Scientist: The target is a sugar isomerase (SIS) from Alphaproteobacteria.

Target sequence: MEAKTHPEEGIVMTASASLMLLMGLRYAGVSVGPQTTEAAEKLLVNGEKFLPKLIAGRTHFVFLGGGSLYGVAREAALKMQEMSLSQSEAHHPLEYRHGPISLIDDRSLVVMLYHPDTASEEAAVVADVQSKGARVLGLGGPGDVSLDVGGEPLTEPLVCLPLLQLLGENVARMKGLDTLAPRHLTKVVTVA

Starting binder: SEKTRNKISGLYPYFKANGASDETLNLLDEAMRILEEFPDDPAAAERIAELVTDSIIRFLHEL

Predicted complex (target, then binder):
């Protein structure tokens, strides 16, 4: 019954806005090629079914990404904070190991954005946080759920962004929160 | 590095046409400055990718 632009209003619109941005940038022929848009869509479709299981019982969300992936991790954490009002952090994976990891427990969900150059060391961080009770989503590498991202981390770091925004939307829904962002999301909904 | 310059340069018209802030465009300017100064430095390439990614994410927030 509900139109796609309006079911769960904030959640669907936010994920759709990220995907439409990637498509617009692809049309303009800059830094986001057609393979990036297709990879982002495929990741979103393949990953969305795991999000309820991943977030169940979790109240602490940590996003790990190195190099250019750190910007995506930081954005994912910000969106989780804004949408769900949850304790959310972004860190470089190999720095995380030396301090903030002590805050990990069985209420934590960790998202690892794997970088191919450091994937072995990042897998060790994943095992470490799992030993502390965290549930892990591995994007491009191992975790409790592992998803293939299909892109180049340094040239296509945005492949993961739509799914990570949907993750934040799912946590907000689980908590019964209004996921409408400030005026920008409201404007997008009303202008369409 | 010319490939990278062309990719970054291509973002400007699209960003400007869609109301990108000076702060968003300044991230691209900084990426271009680093590319001009250190065109083949791998550490610079990583920083450039971070700046471009941050600029695109800021642009998303401004739509």

Colleague: All structures and binding outcomes here are computed predictions, not measurements.

Scientist: If I introduce T53W+I56N into the binder, does binding go down?

Colleague: Yes, predicted binding drops. In helix 3, T53 rests on target P157 and I56 on target L158. The mutant has no reliable pose, but a bulky indole and a polar amide plausibly suit this nonpolar patch poorly.

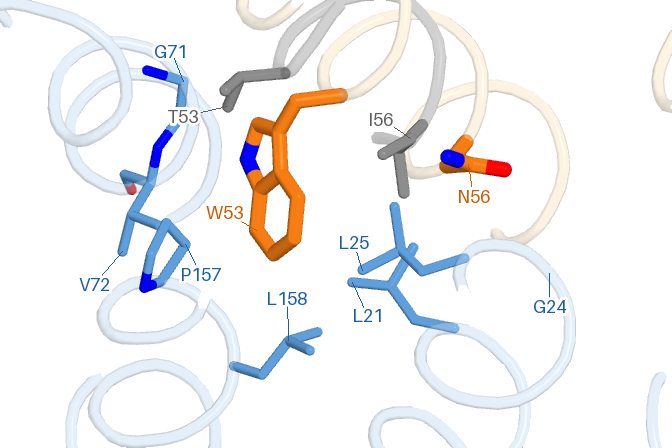
T53W+I56N near target P157 and L158, with old side chains gray, new ones orange and target residues blue. These views use one predicted model apiece and draw its polar contacts as dashes; the text counts only contacts that most of the models share.

Scientist: What does E46Y+H61Q do to affinity?

Colleague: It reduces predicted affinity. Also in helix 3, E46 lies against target G67, while H61 hydrogen-bonds to target E75 and touches L78. Glutamine may not replace the histidine ring's packing, though the new contacts are uncertain.

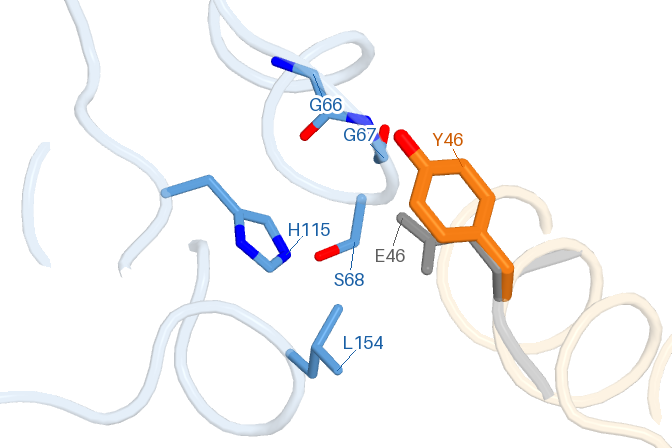
E46Y overlaid on the earlier pose, near target G67, S68 and H115.

Scientist: Is F15R+E46G+H61F a gain-of-binding mutant?

Colleague: No, it is predicted to lose binding, with no dependable pose. F15 in helix 1 only grazes target L25. Glycine could loosen helix 3, and phenylalanine cannot keep the hydrogen bond to target E75.

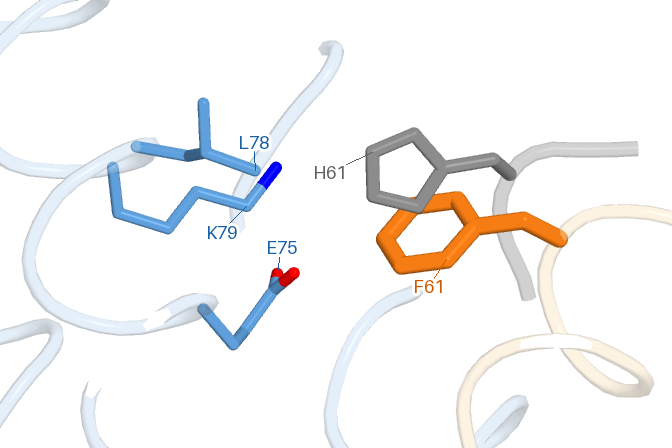
H61F beside target E75, L78 and K79.

Scientist: Would I regret ordering L11S+F59Y+L60F?

Colleague: Probably; modelled binding gets worse. L11 in helix 1 meets target V30, and F59 and L60 in helix 3 cover target L21. Serine offers less nonpolar surface and the larger side chains may crowd, but the mutant cannot be placed confidently.

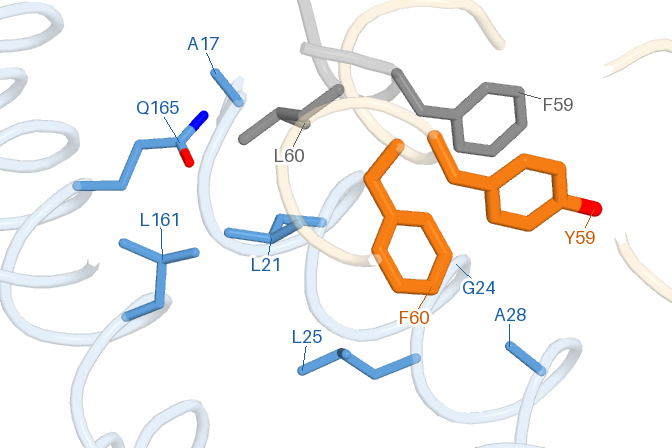
F59Y+L60F near target A17, L21 and L25.

Scientist: Is F15Q+E46K+I57V an improvement over the current lead?

Colleague: No, it's a predicted step backward, without a settled pose. Binder I57, in helix 3, sits among target G71, V72, E75 and L158, a space valine may underfill. The charge reversal at 46 or the lost ring at 15 could also matter.

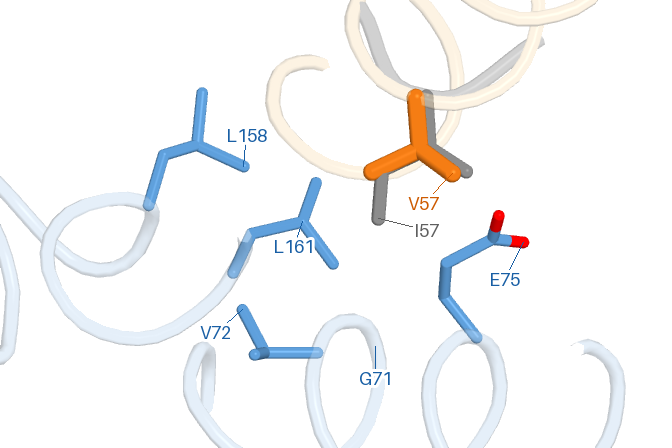
I57V overlaid on the earlier pose, near target G71, V72 and E75.

Scientist: So if I introduce Y14F+E46K+I57A, does binding go down?

Colleague: Yes, it is expected to drop. Y14 in helix 1 lies across target G24, L25 and A28. Phenylalanine keeps that ring, whereas alanine removes most of binder I57's side chain. The new pose is unclear, and E46K remains another suspect.

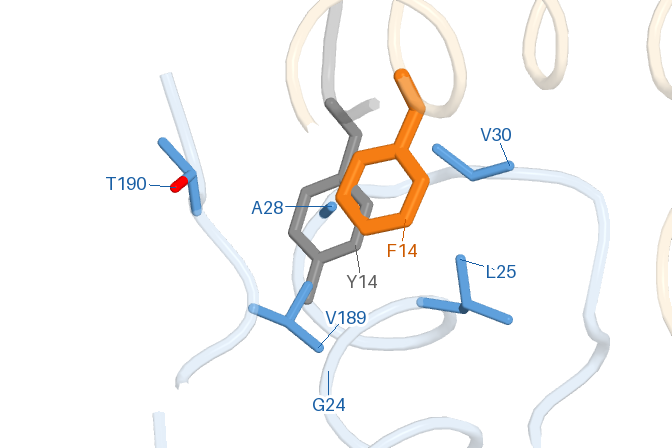
Y14F beside target G24, L25 and A28.

Scientist: What does E46T+H61F do to affinity?

Colleague: It lowers computed affinity and leaves the pose unresolved. Threonine shortens the side chain meeting target G67, and phenylalanine cannot hydrogen-bond to target E75. Each H61 replacement comes with an E46 edit, so their effects can't be separated.

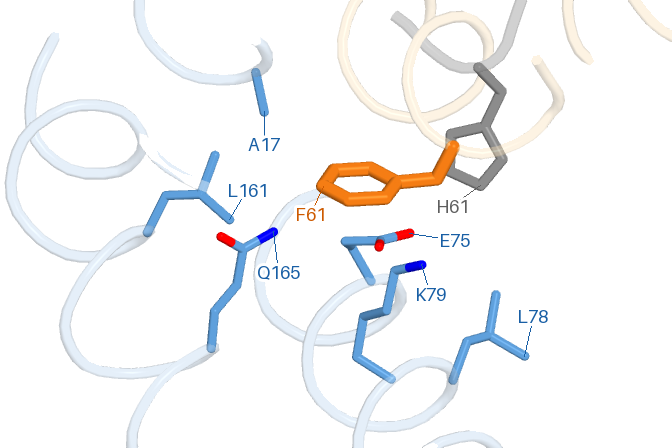
H61F near target A17, E75 and L78.

Scientist: Should P13K+L27Y+A45E be considered a gain-of-binding mutant?

Colleague: Yes, the predicted gain is large, and it becomes the current lead. These positions, in helices 1, 2 and 3 respectively, make no lasting target contact before or after. Elsewhere, binder K7 and V52 now reach target L154, and binder L60 reaches target S18. Removing proline may regularize helix 1, but the contacts don't establish a cause.

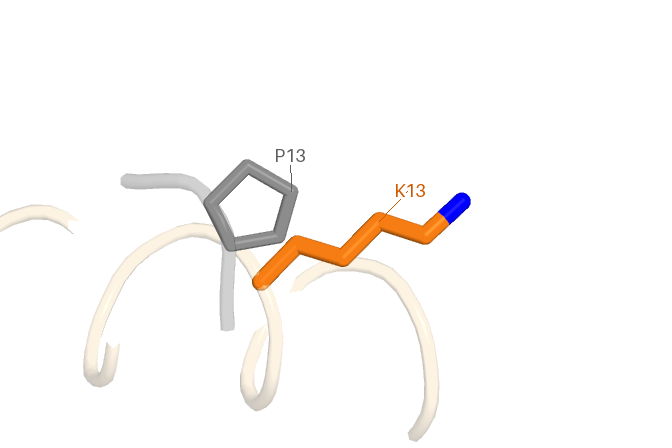
P13K, with no target residue close enough to draw.

Scientist: On that new lead, is G10V+I57Y something I'd regret ordering?

Colleague: Probably; predicted binding gets much worse. G10 in helix 1 only brushes target V30, while binder I57 fits against target G71 and V72. Both edits add bulk and might force the surfaces apart, though no trustworthy pose shows it.

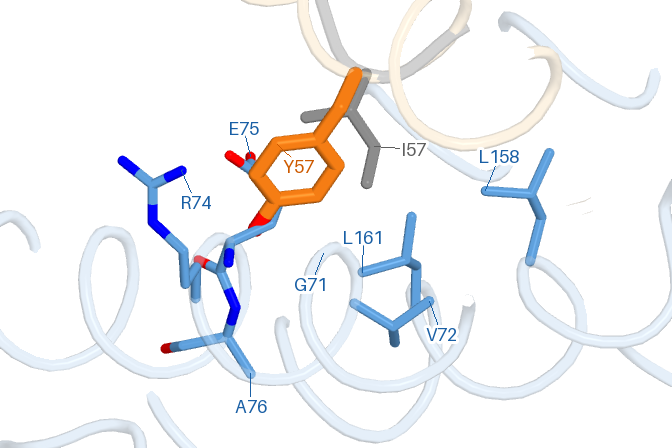
I57Y overlaid on the earlier pose, near target G71, V72 and E75.

Scientist: Does F15W+A49S improve on the current lead?

Colleague: No, it's a large predicted step backward. Binder F15 skims target L25, and A49 in helix 3 skims target S68 and L154. Such light contacts don't explain the loss, and the mutant's placement is uncertain.

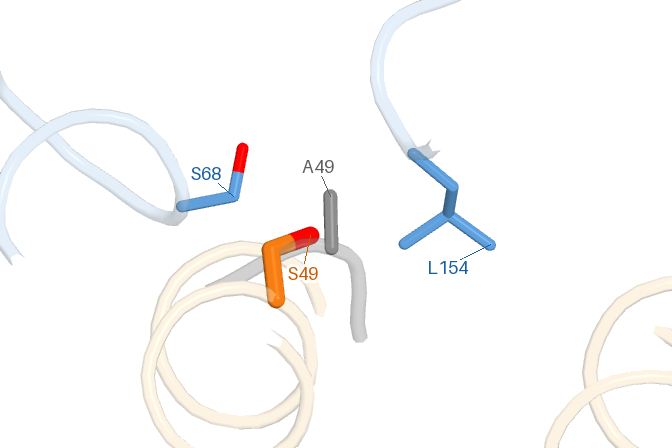
A49S near target S68 and L154.

Scientist: If I introduce L11Q+I57P, does binding go down?

Colleague: Yes, modelled binding drops sharply, with no clear pose. Binder L11 touches target L25, V30 and S31, a largely nonpolar site that may not suit glutamine. Proline probably distorts helix 3 where I57 meets target G71 and E75.

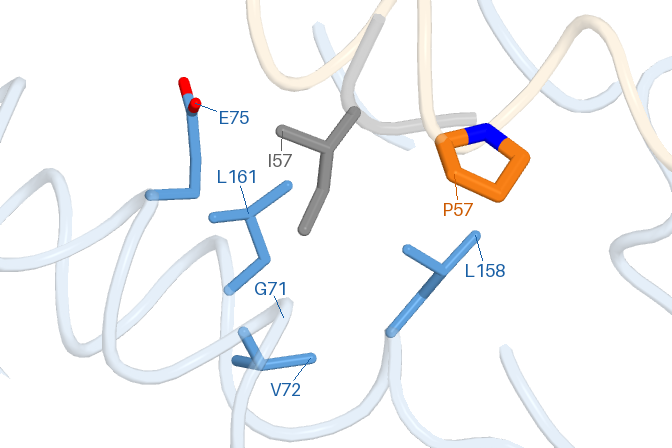
I57P beside target G71, V72 and E75.

Scientist: What does Y14F+E50T do to affinity?

Colleague: It leaves predicted affinity about the same, so the edits aren't kept. Binder F14 retains target L25, A28 and V30 and adds V189, suggesting the hydroxyl is dispensable. In helix 3, T50 gives up target G67 but stays against S68 and hydrogen-bonds to its backbone, perhaps an even trade.

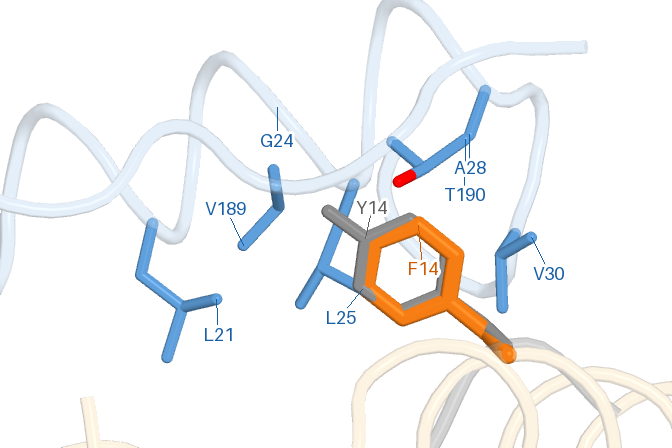
Y14F among target L25, A28, V30 and V189.

Scientist: Does A49H+D54T+I56S count as a gain-of-binding mutant?

Colleague: No, the predicted loss is large, and the pose becomes unreliable. All three positions lie in helix 3. A49 lightly touches target S68 and L154, D54 just reaches target G71, and I56 rests on target L158. Histidine may be too big for its spot, and serine probably leaves target L158 less covered.

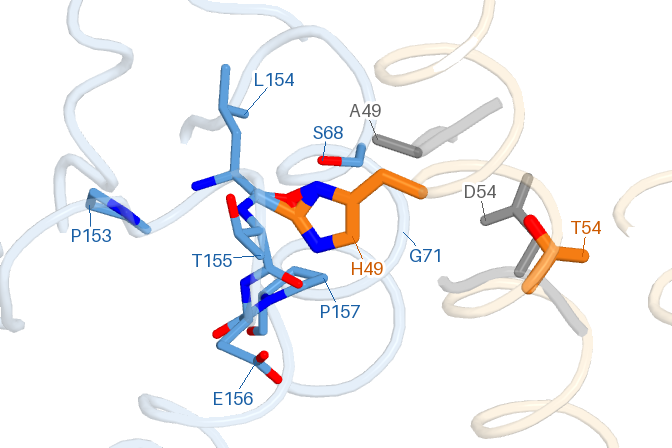
A49H and D54T near target S68, G71 and L154.

Scientist: Would I regret ordering K7F+I48V?

Colleague: No, it improves predicted binding and becomes the current lead. K7 in helix 1 touches target S31 and L154, with a backbone hydrogen bond to S31. F7 instead nestles among target V32, L154, T155 and L158. Binder T53 also gains target G71, while binder Y14 loses target V30. Position 48 in helix 3 only grazes target L154 either way, so burying the ring is the likelier cause, though it isn't isolated.

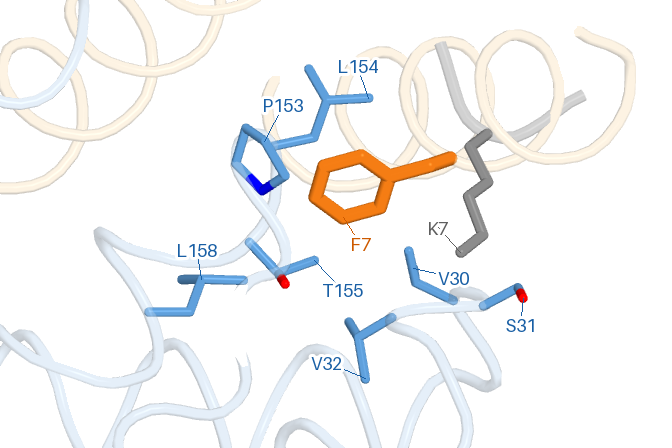
K7F among target V32, L154, T155 and L158.

Scientist: Is L11Y+E46S+L63F an improvement over the current lead?

Colleague: No, it's a big step backward in the predictions. Binder Y11 keeps target L25 and adds V30 and V32. However, binder E46 touches target G67 and hydrogen-bonds to target H115 and the S68 backbone, and serine keeps none of that. At the binder's tail, F63 loses leucine's faint contact with target H184. Binder F7 also lets go of target L158, and binder T53 of target G71. The lost hydrogen bonds may matter most, or tyrosine may crowd F7.

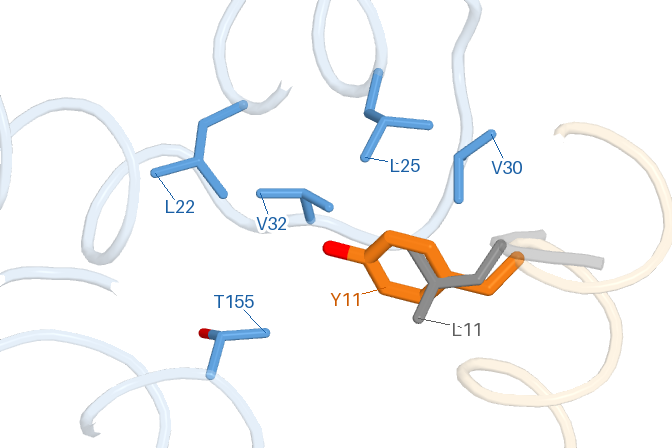
L11Y beside target L25, V30 and V32.

Scientist: If I introduce F7I+L11N+F59M, does binding go down?

Colleague: Yes, computed binding falls steeply, and the pose shifts. Binder I7 touches only target S31, abandoning the ring's pocket. Binder N11 trades target L25 for V30 and S31, hydrogen-bonding to the S31 backbone, and binder M59 no longer holds target L21. Binder I57 gains target L158, but binder T4 loses target L154 and binder Y14 loses target L21 and G24. One new hydrogen bond seems a poor exchange for so much nonpolar packing.

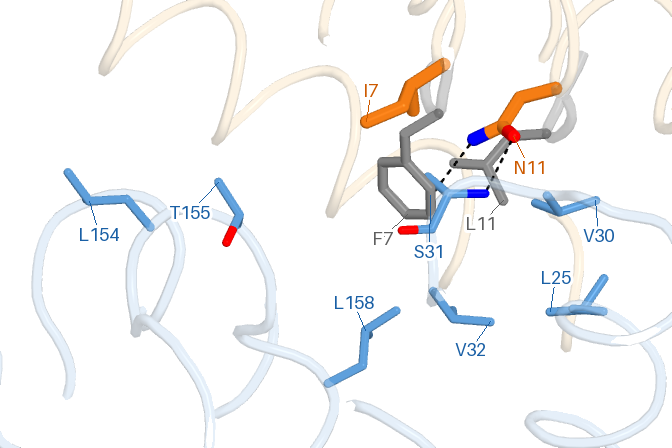
F7I and L11N near target L25, V30, S31 and L154.

Scientist: What does E46Y+L60Y do to affinity?

Colleague: It greatly reduces predicted affinity. Binder Y46 stays against target G67 but loses both of glutamate's hydrogen bonds. Binder Y60 keeps target A17 and S18, gives up L21, reaches K79 and Q165, and hydrogen-bonds to Q165 and the backbone of target T14. Binder T53 swaps target G71 for S68. The added contacts apparently don't make up for the lost ones, though either edit could be responsible.

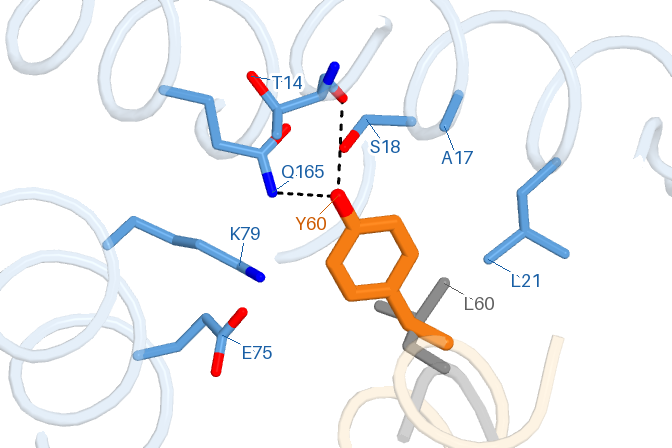
L60Y among target T14, A17, S18, K79 and Q165.

Scientist: Which design comes out best overall?

Colleague: The one carrying P13K+L27Y+A45E and K7F+I48V. Its predicted binding is far better than the start's, and its interface is modelled with confidence.

Final binder: SEKTRNFISGLYKYFKANGASDETLNYLDEAMRILEEFPDDPAAEERVAELVTDSIIRFLHEL

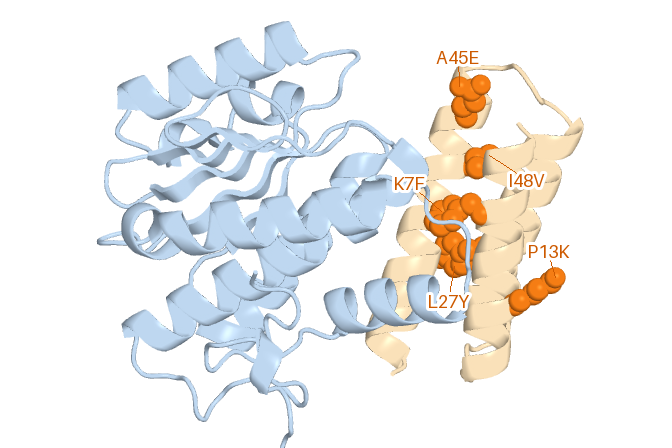
The final complex, with the target pale blue, the binder pale orange and side chains that differ from the start as orange spheres.

Scientist: So what does this target want from a binder?

Colleague: The predictions favor a mostly nonpolar face built from helices 1 and 3. In helix 1, that means phenylalanine at 7 among target V32, L154 and L158, leucine at 11 on target L25, and an aromatic ring at 14 across target L25 and A28. In helix 3, it means V52, T53 and I56 along target L154, P157 and L158, isoleucine at 57 against target G71 and E75, and F59 and L60 over target L21. Two polar binder residues flank that stretch: E46 hydrogen-bonds to target S68 and H115, and H61 to target E75. Binder K13, Y27 and E45 are favored as a group despite making no lasting contact.

The predictions disfavor mutants that put small or amide-bearing polar residues at binder 11 or 56, resize I57, put proline in helix 3, enlarge L60, or replace E46 or H61. Since every mutant combines edits, each single-position preference remains an inference.